# Design review: a nanobody against a Nonomuraea membrane protein

Target, a membrane protein from Nonomuraea (possibly a single domain of it): MAARAARTMMTSACAAIALGFSAAPANADEPTLPAAPKKVYSIEKIGKLMTNVHDGTRLLASCQADKGGTCTISRTFSVTRTIGVALGVSRSFVSGELNMSSARTVEVRAACTSRAFTSNNQIYKAYPSGTRQWYKVVEKYYVGGKLKRTTKSVPLQAFNPQGVSCLMRTK

Starting nanobody, with residues numbered sequentially along the chain: QVQLVESGGGLVQPGRSLRLSCAASGYSLSDYPSAWYRQAPGKQRELVASILPEDFTFYADSVKGRFTISRDNGKNTVYLQMNSLKPEDTAVYYCNVNYDDYWGQGTQVTVSS

Predicted complex (target, then binder):
């Protein structure tokens, strides 16, 4: 089964219709070869850009201490910039639509000291912090200039790391 | 170990309601998109509803106004309230976290007179 994506748009047929200048009617119904099917992609944003959020799916580091102690996370991390894609669009398409860097990683620095641990069941965890935009990729499929189908992805996220959020958690 | 346990499915008559639950362990649901999918026999699995960490919700057109997704972060559980059930809602319903990563085992919902 060929895995060539439907996003490989057919080339426009640049073949000239034979020009019978004196005989050509100005009629939109004049028979021609059908226009090639066309897919147009866009981004539908979900809500506003969320600021000061963390990515709880990406544990960067943890530390722990006995009850009454503290621990510190102080280091630089190389963190992946998340850009969700769907429907065959590229990462660079989405980053362009969101006015966002497509670079894969960002360096962020943590400098976090925990409060005193109140039990041995606690752990201090570092996560990337930054901005998040939720969105869907929208595909509109046209044949002969008429919209035939609209397809939307599941909600996707773009997460742009800017720093580190350190949080006390239960083990 | 991430585990997702669905419950609340069953056989009901058209027009009735069911509430599905998905309890998660090993993850905090507040950090991930949660979703309900369904798959009827001979059909592809389809997204029914989703809820995002910032509490945005989405529904398939076929269920808008009848189904409600919600999440209780304290219980680490996501719910699907299904009202005004129709025979075409008959399917196995799957809880999903982070769209592609974690799936429950499924719970059968059968709507039939």
């Amino acid at each position: 089964m060929a895995a060539r994506a439907a996003r490989t748009m057919m080339t426009s047929a640049c073949a000239a219709i034979a020009l019978g200048f004196s005989a050509a009617p100005a009629n939109a119904d004049e028979p021609t070869l059908p226009a090639a099917p066309k897919k147009v992609y866009s981004i539908e944003k979900i809500g506003k850009l969320m600021t000061n959020v963390h990515d709880g799916t990406r544990l960067l580091a943890s530390c722990q201490a006995d009850k009454g102690g503290t621990c510190t996370i102080s280091r630089t991390f190389s963190v992946t910039r998340t850009i969700g894609v769907a429907l065959g669009v590229s990462r660079s398409f989405v980053s362009g639509e969101l006015n966002m860097s497509s670079a894969r990683t960002v360096e962020v620095r943590a400098a976090c000291t925990s409060r005193a641990f109140t039990s041995n069941n606690q752990i201090y965890k570092a996560y990337p912090s930054g901005t998040r935009q939720w969105y869907k990729v929208v595909e509109k499929y046209y044949v002969g200039g008429k919209l035939k189908r609209t397809t939307k992805s599941v909600p996707l996220q773009a997460f742009n790391p800017q720093g580190v959020s350190c949080l006390m958690r239960t083990k | 170990q991430v585990q997702l346990v669905e419950s609340g499915g069953g056989l009901v008559q058209p027009g009735r309601s069911l509430r599905l639950s998905c309890a998660a362990s090993g993850y905090s649901l507040s950090d991930y998109p949660s979703a309900w999918y369904r798959q009827a026999p001979g059909k592809q699995r389809e997204l029914v509803a989703s809820i995002l960490p910032e509490d945005f919700t989405f529904y398939a057109d076929s269920v808008k106004g009848r189904f409600t997704i919600s999440r209780d972060n304290g219980k680490n559980t996501v719910y699907l309230q299904m009202n005004s059930l129709k025979p075409e809602d008959t399917a196995v319903y799957y809880c999903n976290v982070n769209y592609d990563d974690y799936w429950g085992q499924g719970t059968q919902v059968t709507v039939s007179s």

All structures and binding effects described here were predicted by computation, not measured.

Step 1. Given D100→G, the binder was predicted to bind the target better. This CDR3 position made no lasting contact before or after, so the contacts did not explain the gain. The variant became the parent.

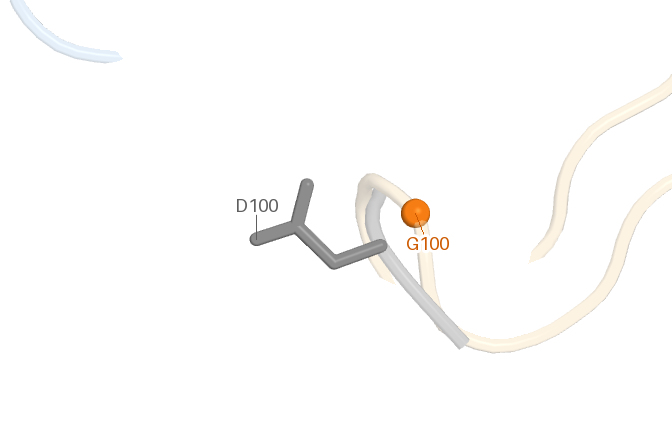
D100→G, with no target residue close enough to draw; close-ups show old side chains in gray, new ones in orange and target residues in blue. In every panel, a dashed line is a polar contact in that particular model; only those that persist from model to model count as bonds in the text.

Step 2. D31→F + L52→M was classed as strongly reducing predicted affinity. In the parent, D31 in CDR1 lay against the target's G56, and L52 in CDR2 against its W134 and P155. The variant could not be placed reliably. Either a bulky ring at 31 or a longer, more flexible chain at 52 may have spoiled the fit.

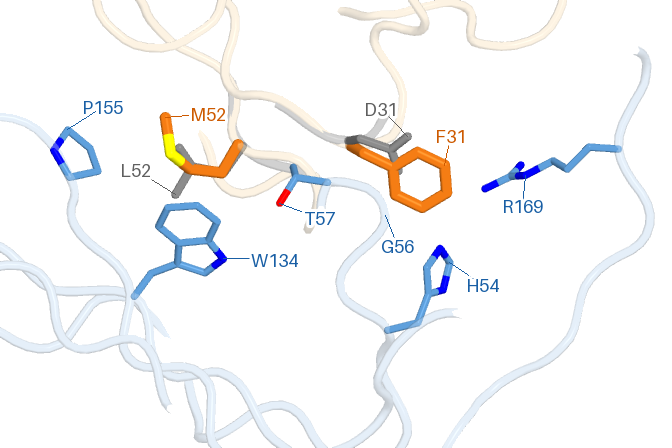
D31→F + L52→M, with target H54, G56, T57, W134, P155 and R169.

Step 3. With P53→L + F56→T, computed affinity fell far below the parent's. Both CDR2 residues had rested on the target's W134, and F56 also covered its I46, G47 and M50. No dependable binding mode emerged. Threonine offers much less nonpolar surface than phenylalanine, and removing proline loosens a loop, so either change could have been responsible.

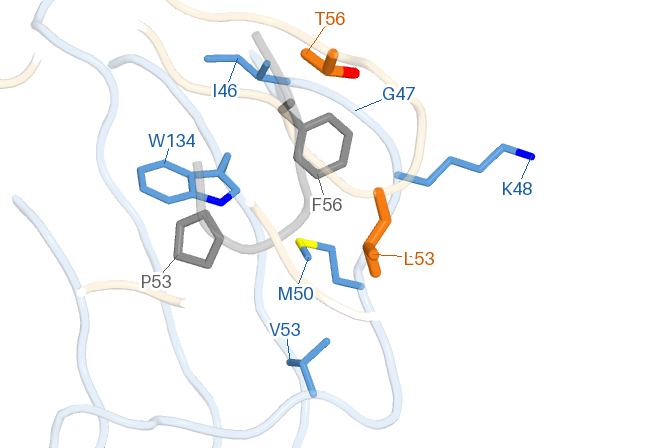
P53→L + F56→T, with target I46, G47, M50 and W134.

Step 4. The binder carrying L52→F + F56→K underperformed the parent by a wide margin in the prediction. Its position on the target became uncertain. The larger ring at 52 may have crowded the target's W134 and P155, while lysine brought a charge to the largely nonpolar patch that F56 had covered.

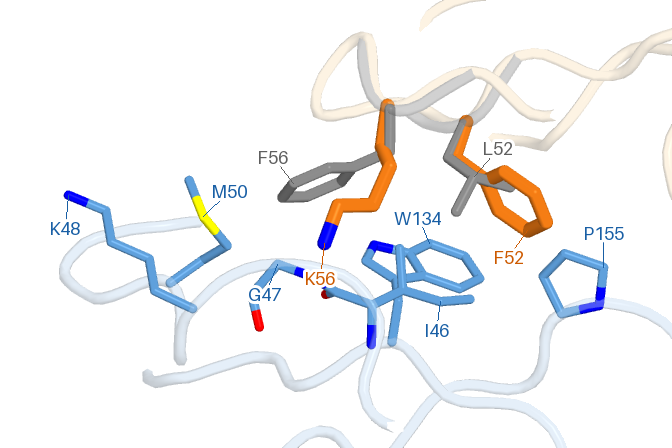
L52→F + F56→K, with target I46, G47, M50, W134 and P155.

Step 5. As a result of S50→T + E54→R, much predicted affinity was lost. In CDR2, S50 had only grazed the target's P155, but E54 had packed against its M50 and R132, formed a salt bridge with R132 and hydrogen-bonded to W134. The variant found no reliable placement. Setting one arginine opposite another was the likelier cause, although the two mutations were not separated.

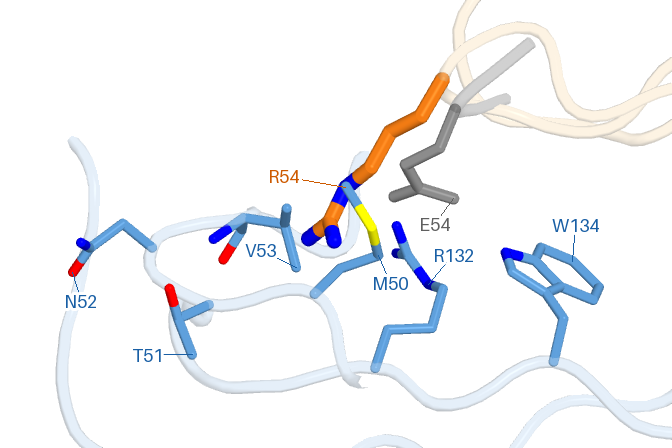
E54→R, with target M50, R132 and W134.

Step 6. Given S28→T + D55→G, the binder was expected to bind better. S28 in CDR1 had made no stable contact, whereas T28, with its extra methyl group, packed against the target's R169. Position 55 in CDR2 stayed clear of the target, though glycine may have eased the loop's turn. Neither mutation could be credited alone, and both were carried into the new parent.

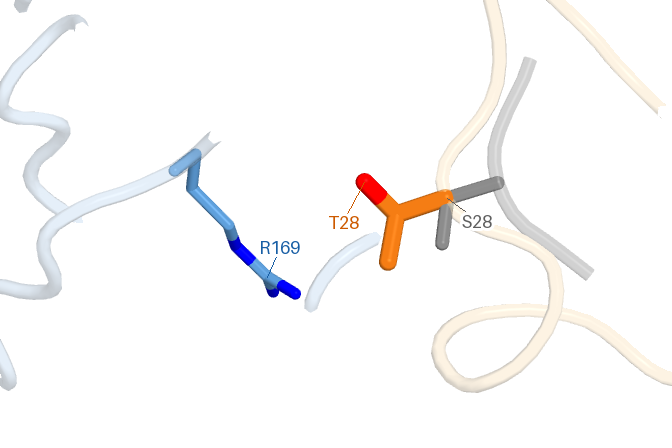
S28→T, with target R169.

Step 7. F56→W + F58→L ranked as strongly affinity-reducing in the model. In CDR2, F56 had covered the target's I46, G47 and W134, but W56 only brushed I46. F58 had spanned the target's I46, K136 and P155, while L58 sat on W134 and P155. The binder shifted, losing the packing of T28 on target R169 and of E54 on target R132. This suggested that side-chain shape mattered here as well as hydrophobicity.

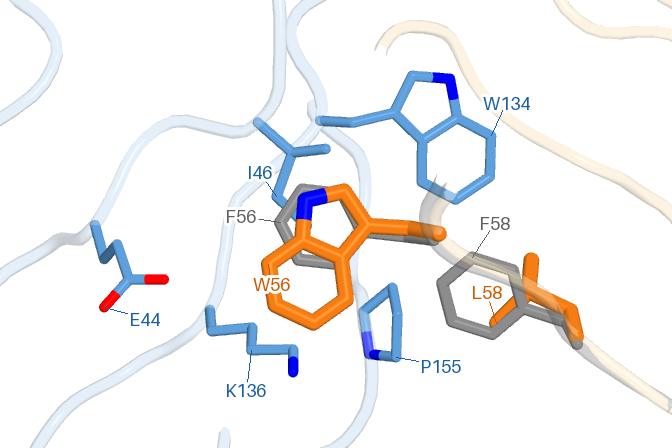
F56→W + F58→L, with target I46, W134, K136 and P155.

Step 8. After Y32→L + P33→K, predicted affinity was greatly diminished. In CDR1, Y32 had lain on the target's T57 and P33 on its W134. L32 only skimmed the target's G56 and T57, and K33 scarcely reached P155. The binder's D31 gained packing on target H54, but its F56 came off W134. Losing two contacts with that tryptophan plausibly outweighed the gain.

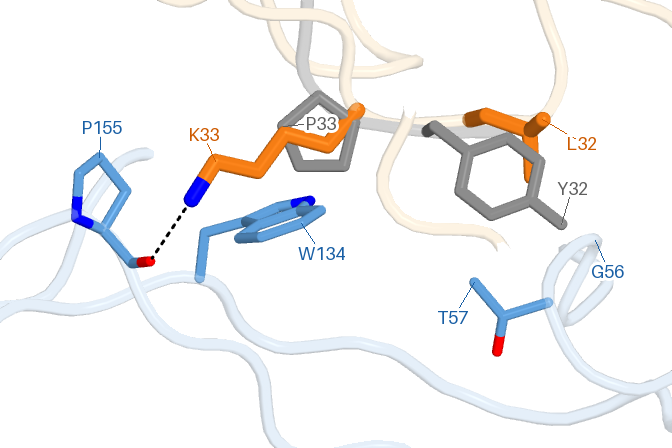
Y32→L + P33→K, with target G56, T57, W134 and P155.

Step 9. With T28→A + E54→I, the binder was computed to perform far worse than the parent. No trustworthy complex was obtained. Alanine offered less surface to the target's R169, and isoleucine could reproduce neither the salt bridge to its R132 nor the hydrogen bond to its W134. A nonpolar residue suited to the nearby target M50 was apparently not enough in this pairing.

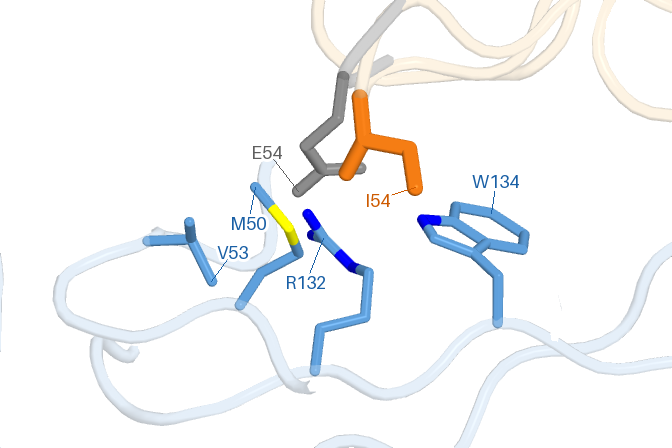
E54→I, with target M50, R132 and W134.

Step 10. D31→L cost the binder predicted affinity. In this parent, D31 lay on the target's G56, hydrogen-bonded to its H54 and formed a salt bridge with its R169. L31 packed against G56 and T57 but made neither polar bond, and the binder's T28 also lost R169. This single mutation suggested that the carboxylate was worth more than added nonpolar contact.

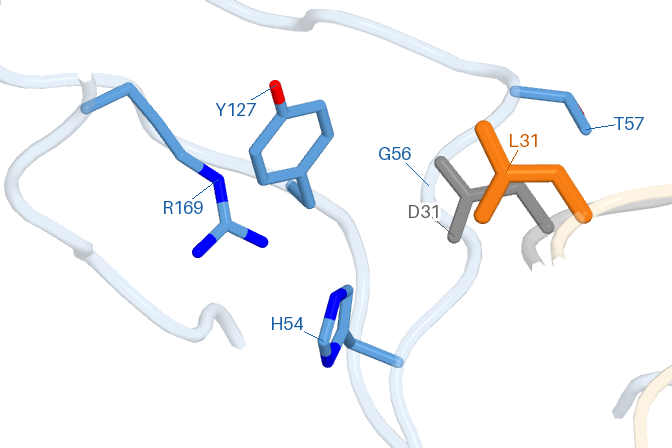
D31→L, with target H54, G56, T57 and R169.

Step 11. Given Y32→Q + L52→N, the binder was predicted to bind far worse. The model could not settle on a complex. Polar amides had replaced the side chains resting on the target's T57 and on its W134 and P155. Asparagine was a probable liability on that nonpolar pair, but its share of the loss was unknown.

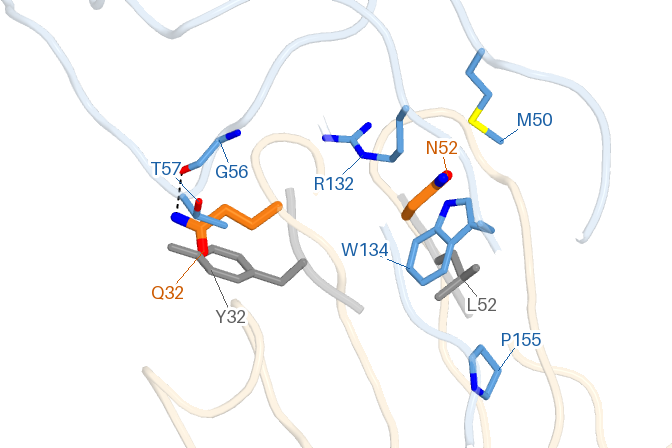
Y32→Q + L52→N, with target T57, W134 and P155.

Step 12. Y32→E was classed as sharply lowering computed affinity. Y32 had packed against the target's T57, and the variant could not be positioned with any certainty. A negative charge may have been unwelcome there, beside the binder's own D31 and near the target's D55.

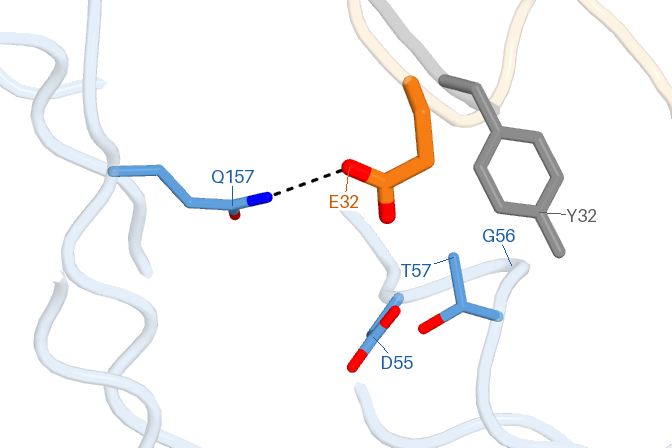
Y32→E, with target D55, G56 and T57.

Step 13. Under E54→Y + Y99→E, modelled affinity dropped far below the parent's. Y99 in CDR3 had only light contact with the target's W134 in this parent, while E54 held the salt bridge to its R132. No credible binding mode remained. All three replacements of E54 had removed that charge pair and fared badly, though each came with a second mutation.

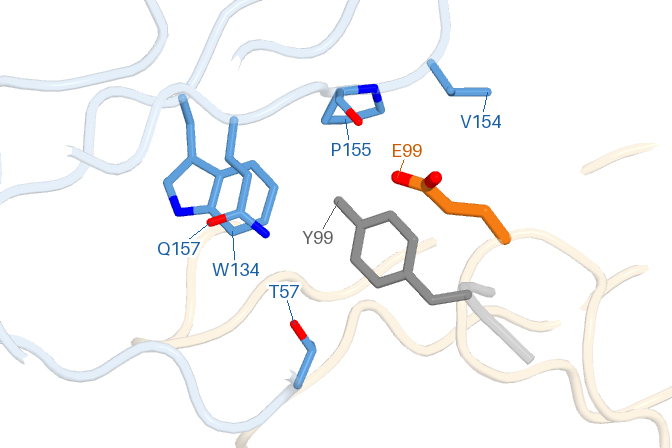
Y99→E, with target W134, V154 and P155.

Step 14. The binder with Y32→P + S34→M outperformed the parent in the prediction. P32 only grazed the target's T57, which the binder's N98 in CDR3 now packed against, and position 34 made no steady contact before or after. The binder's E54 lost its packing on target R132, and its F56 lost W134. The contacts thus gave no clear reason for the gain, though the pair may have stabilized CDR1. The tyrosine at 32 was evidently dispensable in this setting, and the variant became the parent.

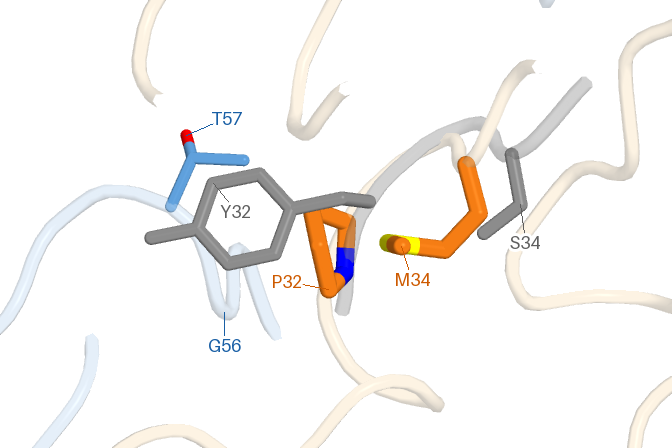
Y32→P + S34→M, with target G56 and T57.

Step 15. T28→V + D31→H led to a large loss of predicted affinity. In the parent, T28 packed against the target's R169, while D31 lay on its G56, formed a salt bridge with R169 and hydrogen-bonded to H54 and Y127. The variant had no reliable placement. Histidine lacks the negative charge behind that network, consistent with step 10, although losing the hydroxyl of T28 may also have contributed.

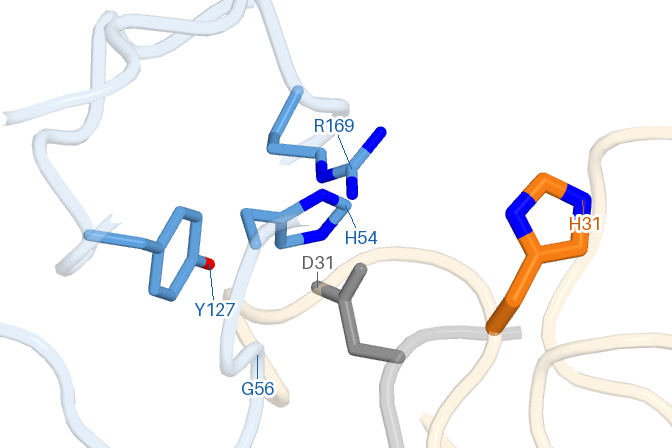
T28→V + D31→H, with target H54, G56, Y127 and R169.

The best design came from step 14 and carried S28→T + Y32→P + S34→M + D55→G + D100→G. It was predicted to bind far better than the starting nanobody, with a confidently modelled interface.

Final sequence: QVQLVESGGGLVQPGRSLRLSCAASGYTLSDPPMAWYRQAPGKQRELVASILPEGFTFYADSVKGRFTISRDNGKNTVYLQMNSLKPEDTAVYYCNVNYGDYWGQGTQVTVSS

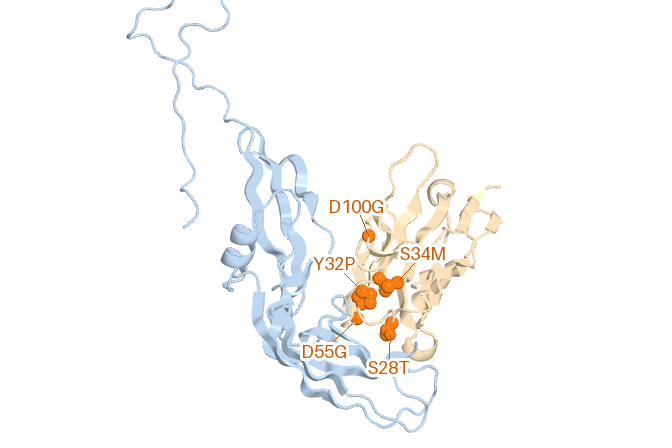
The whole final complex, with the target in pale blue, the binder in pale orange and the side chains that differ from the start as orange spheres.

The predictions favored a closely fitted nonpolar center on this target. The binder's P33, L52 and P53 surrounded target W134, with L52 also reaching P155. Its F56 covered target I46 and G47, F58 spanned I46, K136 and P155, and Y99 lay on V154 and P155. Variants that resized these residues or made them polar or charged all scored much worse, although always as double mutants.

They also favored two acidic anchors on the binder: E54 for the target's R132 and W134, and D31 for its R169, H54 and Y127, with T28 packing on R169 alongside. Nonpolar, aromatic or basic replacements of those anchors, and glutamate at binder position 32, were disfavored. The predicted gains came from the margins, through glycine at 100, threonine at 28 paired with glycine at 55, and proline at 32 paired with methionine at 34, while the central residues and both anchors stayed in place.